# Editing an antibody Fv against a bacterial SH3 domain-containing protein

The target was an SH3 domain-containing protein from Lactococcus petauri, possibly just one domain of it.

Target sequence: ILRIPDASTPSPSGQGAGTYKVTASTLNVRDYPSTKKGKVVAAYSFGQSVNISEVITSEGMKWGTYTSYSGAKRYISMDYLKK

Starting Fv, numbered sequentially along each chain: VH: QVQLTESGPGLVAPSQSLSITCTVSGFSLTSGTVHWVRQPPGKGLEWLVVIDYNDDKKYNSALKSRLSISKDNSKSQVFLKMNSLQTDDTAMYYCAREGAETYWGQGTTLTVSS VL: DIELTQSPATLSVTPGDSVSLSCRASQSVDDFLHWYQQKSHESPRLLIKYANELQSGIPSRFSGSGSGTDFTLSINSVETEDFGMYFCQQLFNSPYTFGGGTKLEIK

The predicted pose of the binder on its target:
């Protein structure tokens, strides 16, 4: 699993948008908002910042979404993010 | 509604092993992180161990040689084991969920006495 | 290990007084510090997360401040339900240690 996160796009505009700090030792980034169906494609480390464009609910969990520099949609659990 | 409930043996003899179960509901252990904390009678809180959503573990270094933690995601259970119990291991044992909201179980008492 | 020193050990007050409780860390924990209340025979209750974020459902008379090594929990106009033990915990680096507590008691 990559420890270097995709760079997130700036200036988020959706519900729950903003810059957040990672509170987990390793916080997985997935290609789909599900711990069962989503593949881990990157990870953030404790204390790193991530720009979230929108917060959605999927499978009873809140997921922050963002678009990577490559244009891919990314999903990250809001349980391990703080402002 | 998130809930955590600890269950354990209550009374154990010195030198034996402790096994305590934390049963959770309202969240999945594939996305939730669970800590164990104890509190001796009339004393403060002592952090013991965590198992995160990725199955990564961190231990209180003073107790690491005696502690183990595991979980069964399908049963929504987290298991704490502690070997070589002594009377000063007598305490209330709590499990707690880490996340955007923090939840604690009600605790289970362990008494270590001959 | 990061040591958290809480002071005073005991704070005796009359309802309506405003008080401040101190938690000092042996090294920086940035803002990764939580405050808990614990009443007799109960589990700890989270009051403040990440130094200054009021937990949902906690009365606004509670507030937190500080970063790095010096942290303060403030209670504006103490109510009778506020008497009990108060603990800080750092979440910066394992082991995720607690302070020794401050007992808030009626004068």
């Amino acid at each position: 699993i990559l420890r270097i996160p995709d760079a997130s796009t700036p200036s988020p505009s959706g519900q729950g948008a903003g810059t957040y700090k990672v509170t987990a030792s390793t916080l997985n980034v997935r290609d789909y908002p599900s711990t069962k169906k989503g593949k881990v494609v990157a990870a953030y480390s404790f204390g790193q910042s991530v720009n979230i464009s929108e917060v959605i609910t999927s499978e009873g969990m809140k997921w922050g979404t963002y678009t990577s520099y490559s244009g891919a949609k990314r999903y990250i659990s809001m349980d391990y993010l703080k402002k | 509604q998130v809930q955590l409930t600890e269950s354990g043996p209550g009374l154990v003899a010195p030198s034996q092993s402790l096994s305590i179960t934390c049963t959770v509901s309202g969240f999945s252990l594939t996305s939730g992180t669970v800590h164990w904390v104890r509190q001796p009678p009339g004393k403060g809180l002592e952090w013991l161990v965590v198992i995160d959503y990725n199955d990564d573990k961190k231990y209180n270094s003073a107790l690491k040689s005696r502690l183990s933690i595991s979980k069964d995601n399908s049963k929504s259970q987290v298991f704490l084991k502690m070997n070589s119990l002594q009377t000063d291991d007598t305490a209330m044992y709590y499990c707690a969920r880490e996340g955007a909201e923090t939840y604690w179980g009600q605790g289970t008492t362990l008494t270590v006495s001959s | 290990d990061i040591e958290l020193t809480q002071s005073p050990a005991t704070l005796s007050v009359t309802p309506g007084d405003s008080v401040s409780l101190s938690c000092r860390a042996s090294q920086s924990v940035d803002d990764f510090l939580h405050w808990y209340q614990q009443k007799s025979h109960e589990s700890p209750r989270l009051l403040i997360k990440y130094a200054n974020e009021l937990q949902s459902g906690i009365p606004s008379r509670f507030s937190g401040s500080g970063s790095g090594t010096d942290f303060t929990l403030s209670i504006n106009s103490v109510e009778t339900e506020d008497f009990g033990m108060y603990f800080c915990q750092q979440l910066f680096n394992s082991p995720y240690t607690f302070g020794g507590g401050t007992k808030l008691e009626i004068k």

All structures and changes in binding described here came from computation, not measurement.

## The heavy-chain loops

The first design carried VH Lys58Arg, in CDR-H2, where lysine only grazed target Ser25. It ranked about level with the start, which remained the running best. Arginine also just brushed Ser25, and although VH Asn54 gained a hydrogen bond to the target Thr26 backbone, exchanging positive side chains at this edge seemed to matter little.

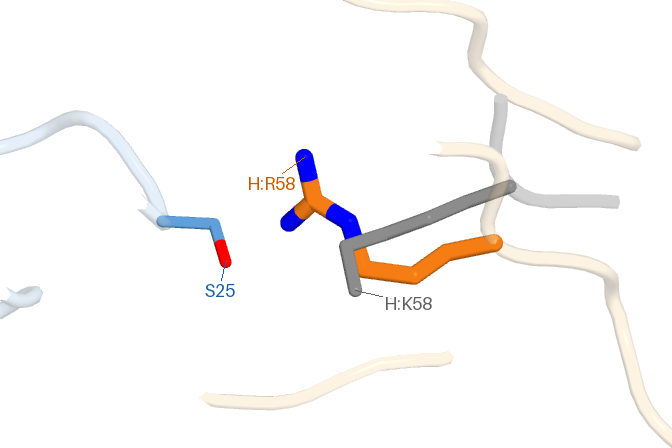
VH Lys58Arg beside target Ser25, with the old side chain gray, the new one orange and target residues blue. These views use one predicted model apiece and draw its polar contacts as dashes; the text counts only contacts that most of the models share.

VH Arg97Tyr replaced a CDR-H3 arginine that formed a salt bridge with target Asp79. The design ranked far lower and had no reliable pose. Losing the charge may have contributed, but a rigid ring at the base of the loop could also have disturbed its shape.

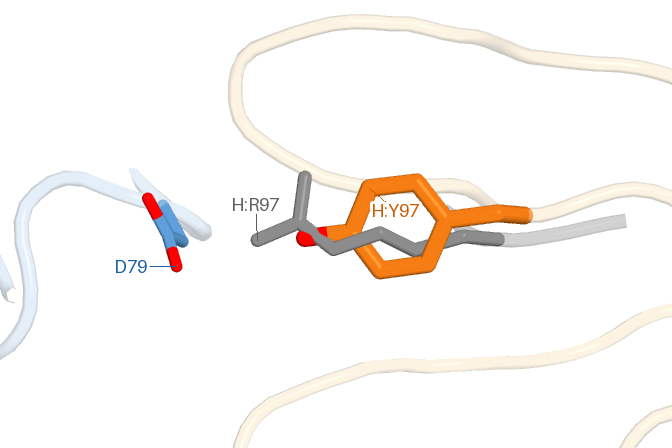
VH Arg97Tyr with target Asp79.

In CDR-H1, VH Gly32His added a side chain where glycine had lightly touched target Tyr80. Binding was predicted to be weaker. Histidine packed against target Asp79 and hydrogen-bonded to it, but VH Arg97 lost its salt bridge, VH Thr30 its bond to target Thr35, and VH Thr33 its packing on Tyr80. The new polar contact apparently did not repay the disruption.

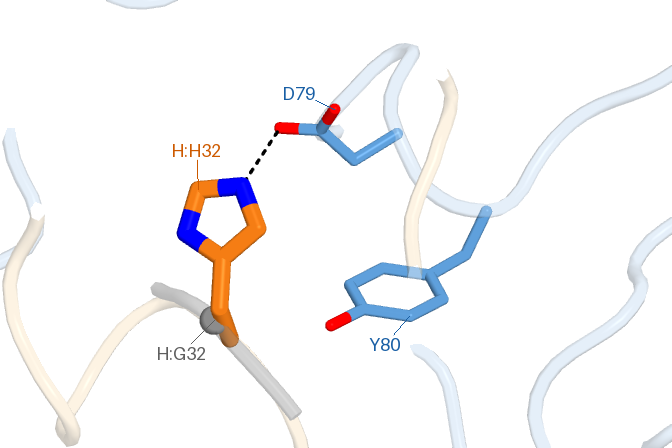
VH Gly32His with target Asp79 and Tyr80.

## The light chain against Thr23, Phe46 and Lys82

VL Tyr50Glu changed a CDR-L2 ring that rested on target Thr23 and Lys82. This was predicted to be very harmful, and the complex could not be placed with confidence. Glutamate might seem a natural partner for lysine, but charge probably could not replace the ring's broad packing surface.

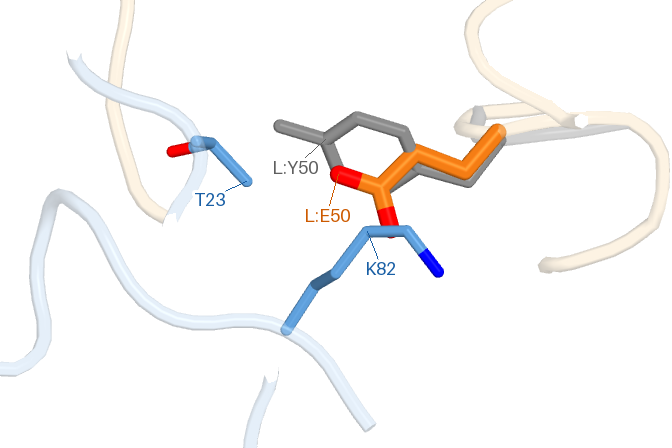
VL Tyr50Glu laid onto the earlier design's pose, with target Thr23 and Lys82.

In CDR-L3, VL Phe92Leu swapped out a phenylalanine packed against target Phe46. The design ranked lower. Leucine kept no consistent target contact, and the interface shifted: VH Glu101 gained a salt bridge to target Lys62, while VL Asp31 lost one to target Lys21 and VH Asn54 lost its bond to target Asn28. Hydrophobicity alone seemed insufficient here.

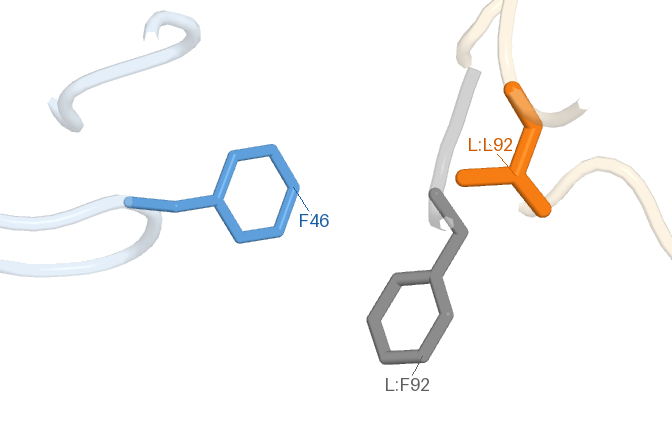
VL Phe92Leu with target Phe46.

VL Phe92Gly removed that same Phe46-facing side chain altogether. It too was predicted to bind more weakly. Glycine hardly reached target Phe46, and an extra hydrogen bond from VH Asn54 to the target Thr26 backbone did not compensate. Together, the two variants suggested that ring-to-ring packing was valuable.

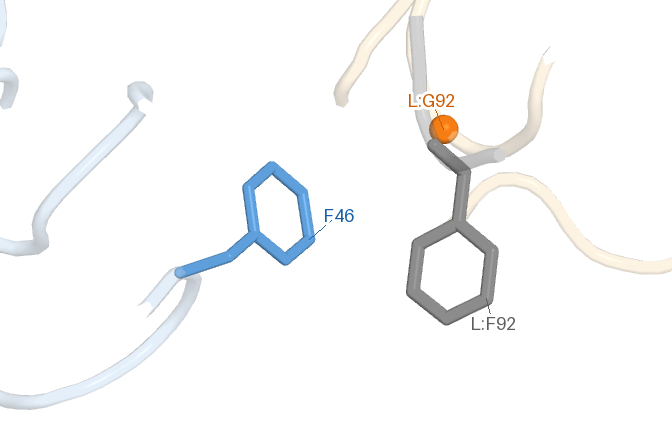
VL Phe92Gly with target Phe46.

## The CDR3 loops and neighboring VL Tyr50

VH Glu98Gln neutralized a CDR-H3 residue that made only glancing contact with target Thr23 and Tyr80. The design ranked much lower, with no dependable pose. Those faint contacts did not explain the drop; the carboxylate may have helped organize the loop.

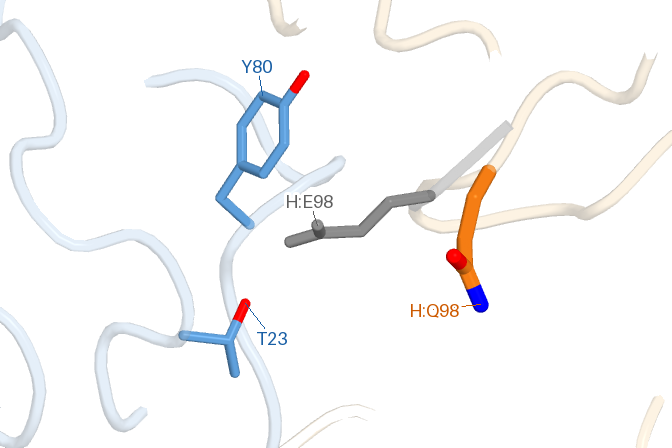
VH Glu98Gln with target Thr23 and Tyr80.

VL Tyr96Ser shortened a CDR-L3 residue with no persistent target contact. Predicted binding was much weaker. Serine made no lasting contact either, so the cause was probably indirect. This position commonly lies where VH meets VL, and its ring may have supported the binding loops.

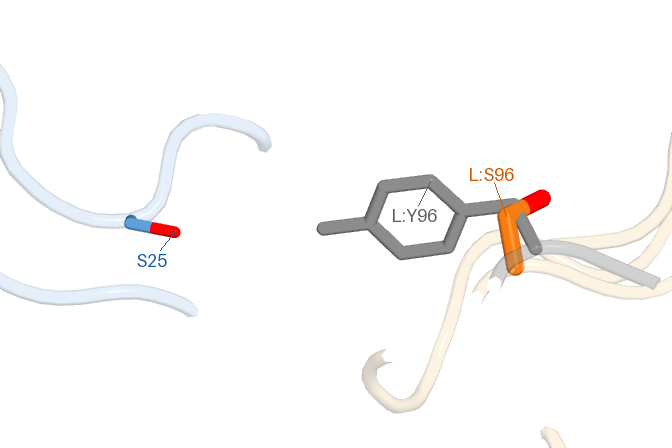
VL Tyr96Ser with target Ser25.

VH Gly99Asn enlarged a CDR-H3 glycine that skimmed target Asp79. The edit was predicted to be harmless but no help, and was not kept. Asparagine hydrogen-bonded to Asp79 and packed on it and target Tyr80, while the VH Arg97 salt bridge disappeared. One way of engaging Asp79 had apparently been traded for another.

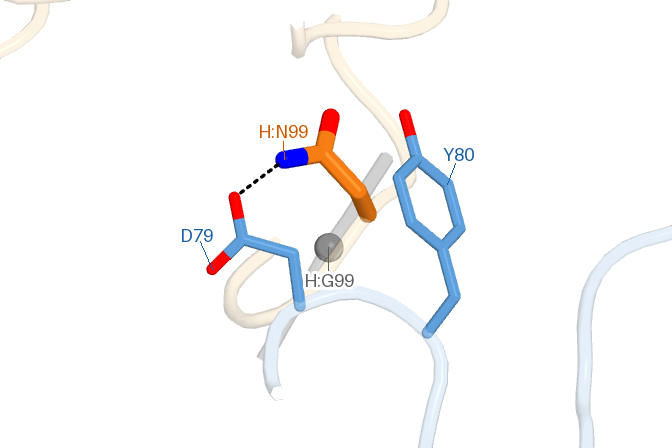
VH Gly99Asn with target Asp79 and Tyr80.

VL Tyr50Asn put a small neutral amide in place of the ring lying on target Thr23 and Lys82. It ranked far below the running best, still the starting Fv, and its pose was uncertain. Since neither a charged nor a neutral polar replacement was tolerated, the missing ring was the likeliest cause.

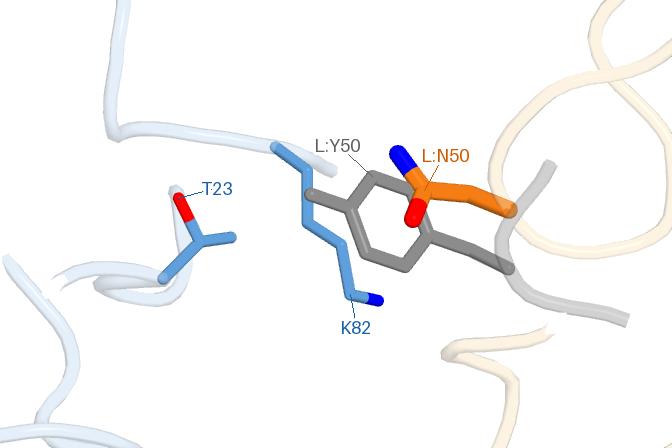
VL Tyr50Asn with target Thr23 and Lys82.

## Around target Tyr80 and Met61

VH Thr33Ile altered a CDR-H1 threonine that packed on target Tyr80 and hydrogen-bonded to it through both backbone and side chain. The design was predicted to bind more tightly and became the running best. Isoleucine kept the packing and backbone bond, and VH Glu98 gained a backbone bond to Tyr80, although VH Ser31 lost its own and VH Tyr53 lost one to target Asn28. A larger nonpolar side chain probably suited the ring better than a hydroxyl did.

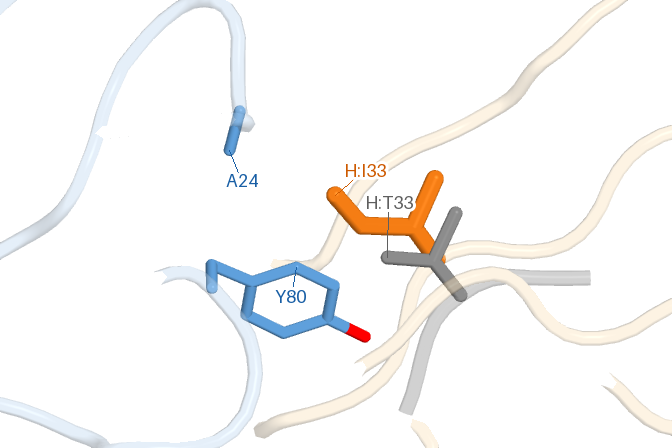
VH Thr33Ile with target Ala24 and Tyr80.

With Ile33 in place, VH Gly32Phe revisited the glycine that grazed target Tyr80. This ranked higher and was carried forward. Phenylalanine packed on target Met61 and Asp79, and new hydrogen bonds linked VH Ser31 to target Thr35, the VH Ala100 backbone to Asp79, and VL Tyr50 to target Thr23. The VH Arg97 salt bridge was lost, so it appeared dispensable. Reaching the nonpolar Met61 may have set phenylalanine apart from histidine, though histidine had been tested beside Thr33.

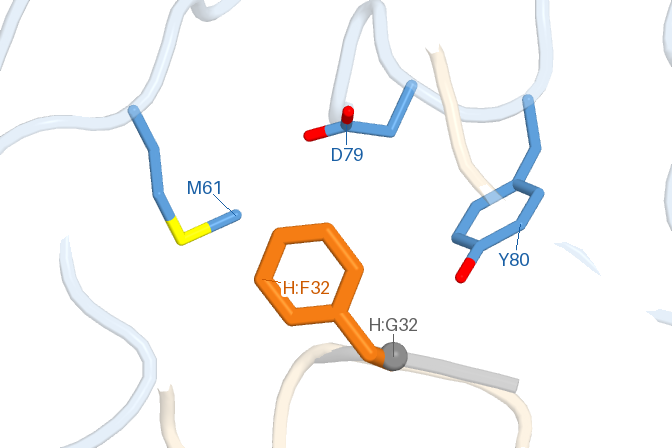
VH Gly32Phe with target Met61, Asp79 and Tyr80.

VH Gly99Arg introduced a long, positive side chain where glycine lightly contacted target Asp79 and Tyr80. The edit was predicted to be strongly harmful. Rather than pairing with Asp79, arginine bonded to the target Thr23 backbone and packed on Tyr80. VH Ala100 lost its backbone-to-backbone bond with Asp79, VH Glu98 its packing on Tyr80, and VH Tyr53 its packing on target Asn28. A site that had accepted asparagine probably lacked room for arginine.

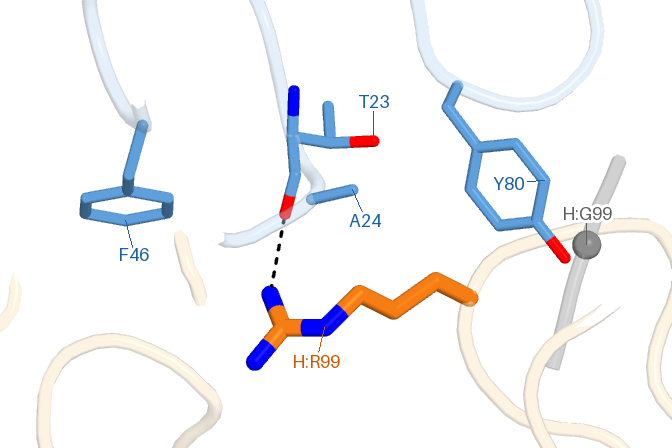
VH Gly99Arg with target Thr23, Ala24, Phe46 and Tyr80, the old binder laid onto the new pose.

## CDR-H2 and CDR-H1

VH Asp56Gln lengthened and neutralized a CDR-H2 residue that scarcely touched target Thr26. The ranking was essentially unchanged, so the running best stood. Glutamine formed a hydrogen bond with Thr26, but such peripheral bonds often gain little because water competes for the same groups.

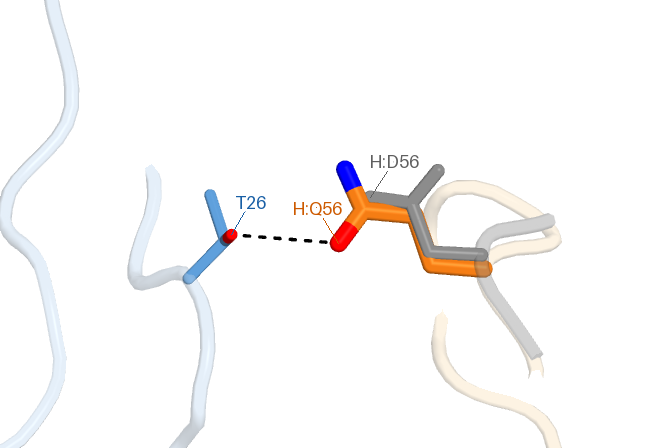
VH Asp56Gln with target Thr26.

VH Ile33Ala trimmed the isoleucine that packed on target Tyr80 and bonded to it through the backbone. The design was predicted to bind far more weakly. Alanine retained the backbone bond but not the packing, and the hydrogen bonds from VH Glu98 to Tyr80 and VL Tyr50 to target Thr23 also vanished. The order of isoleucine, then threonine, then alanine suggested that filling this space mattered.

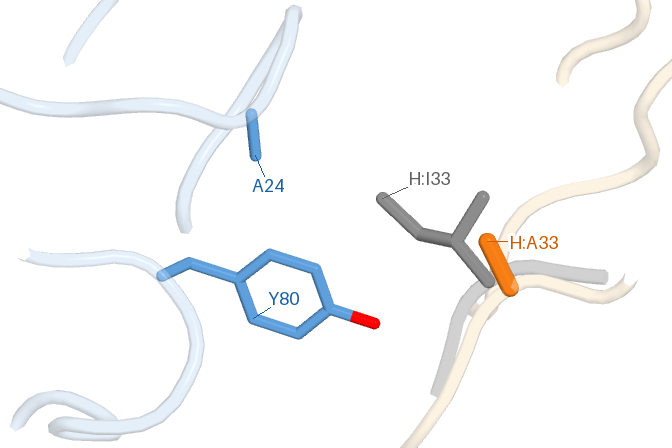
VH Ile33Ala with target Ala24 and Tyr80.

VH Ser31Gly removed a CDR-H1 side chain from a residue that hydrogen-bonded to target Thr35 and packed on target Met61. It was predicted to be helpful and became the running best. Glycine only brushed Thr35, Met61 and Tyr80, so contacts did not account for the gain. Its flexibility may have let the neighboring Phe32 and Ile33 settle more comfortably.

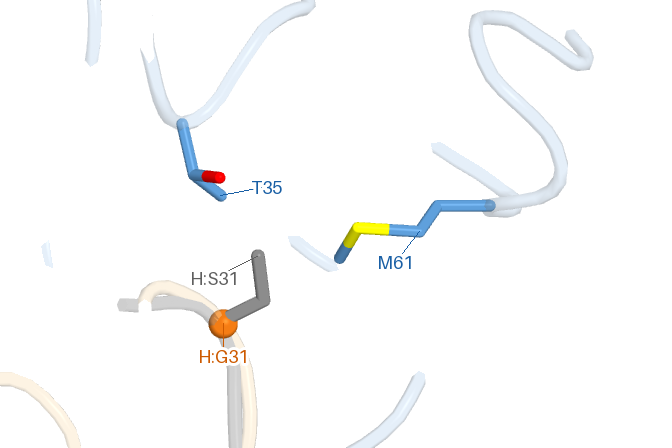
VH Ser31Gly with target Thr35 and Met61.

## What this target wants from a binder

The best design overall carried VH Ser31Gly/Gly32Phe/Thr33Ile. It ranked far above the start, with a confidently predicted interface.

Final sequence: VH: QVQLTESGPGLVAPSQSLSITCTVSGFSLTGFIVHWVRQPPGKGLEWLVVIDYNDDKKYNSALKSRLSISKDNSKSQVFLKMNSLQTDDTAMYYCAREGAETYWGQGTTLTVSS VL: DIELTQSPATLSVTPGDSVSLSCRASQSVDDFLHWYQQKSHESPRLLIKYANELQSGIPSRFSGSGSGTDFTLSINSVETEDFGMYFCQQLFNSPYTFGGGTKLEIK

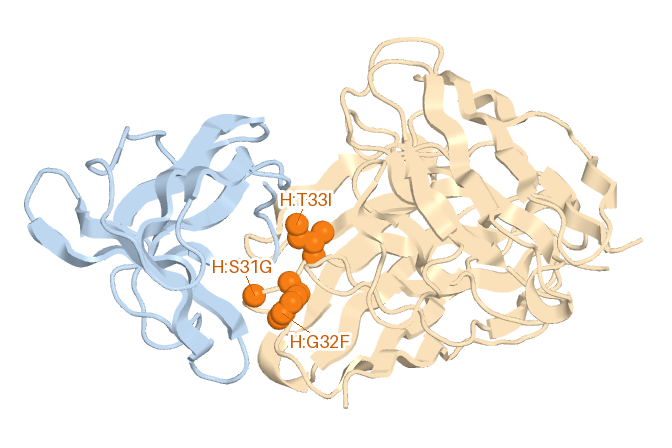
The whole final complex, target pale blue and binder pale orange, with side chains that differ from the start as orange spheres.

The predictions favored close packing around target Tyr80, Asp79 and Met61: a branched nonpolar residue at VH 33, phenylalanine at VH 32 and glycine at VH 31. CDR-H3 added backbone hydrogen bonds from VH Glu98 to Tyr80 and VH Ala100 to Asp79. VH Tyr53 and Asn54 engaged the target's Thr26 and Asn28 patch, and VH Thr30 bonded to target Thr35, though none of those three was edited.

On the light chain, the predictions favored aromatic rings, with VL Tyr50 on target Thr23 and Lys82 and VL Phe92 on target Phe46. The untested VL Phe32 covered the same patch, and VL Asp31 paired with Lys82.

They argued against giving up those rings, shrinking VH 33, or putting histidine at VH 32 or arginine at VH 99. They also favored keeping VH Arg97, VH Glu98 and VL Tyr96, whose importance went beyond what their direct contacts suggested. Extra hydrogen bonds alone brought no predicted gain; well-fitted packing, with the supporting residues intact, appeared to count for more.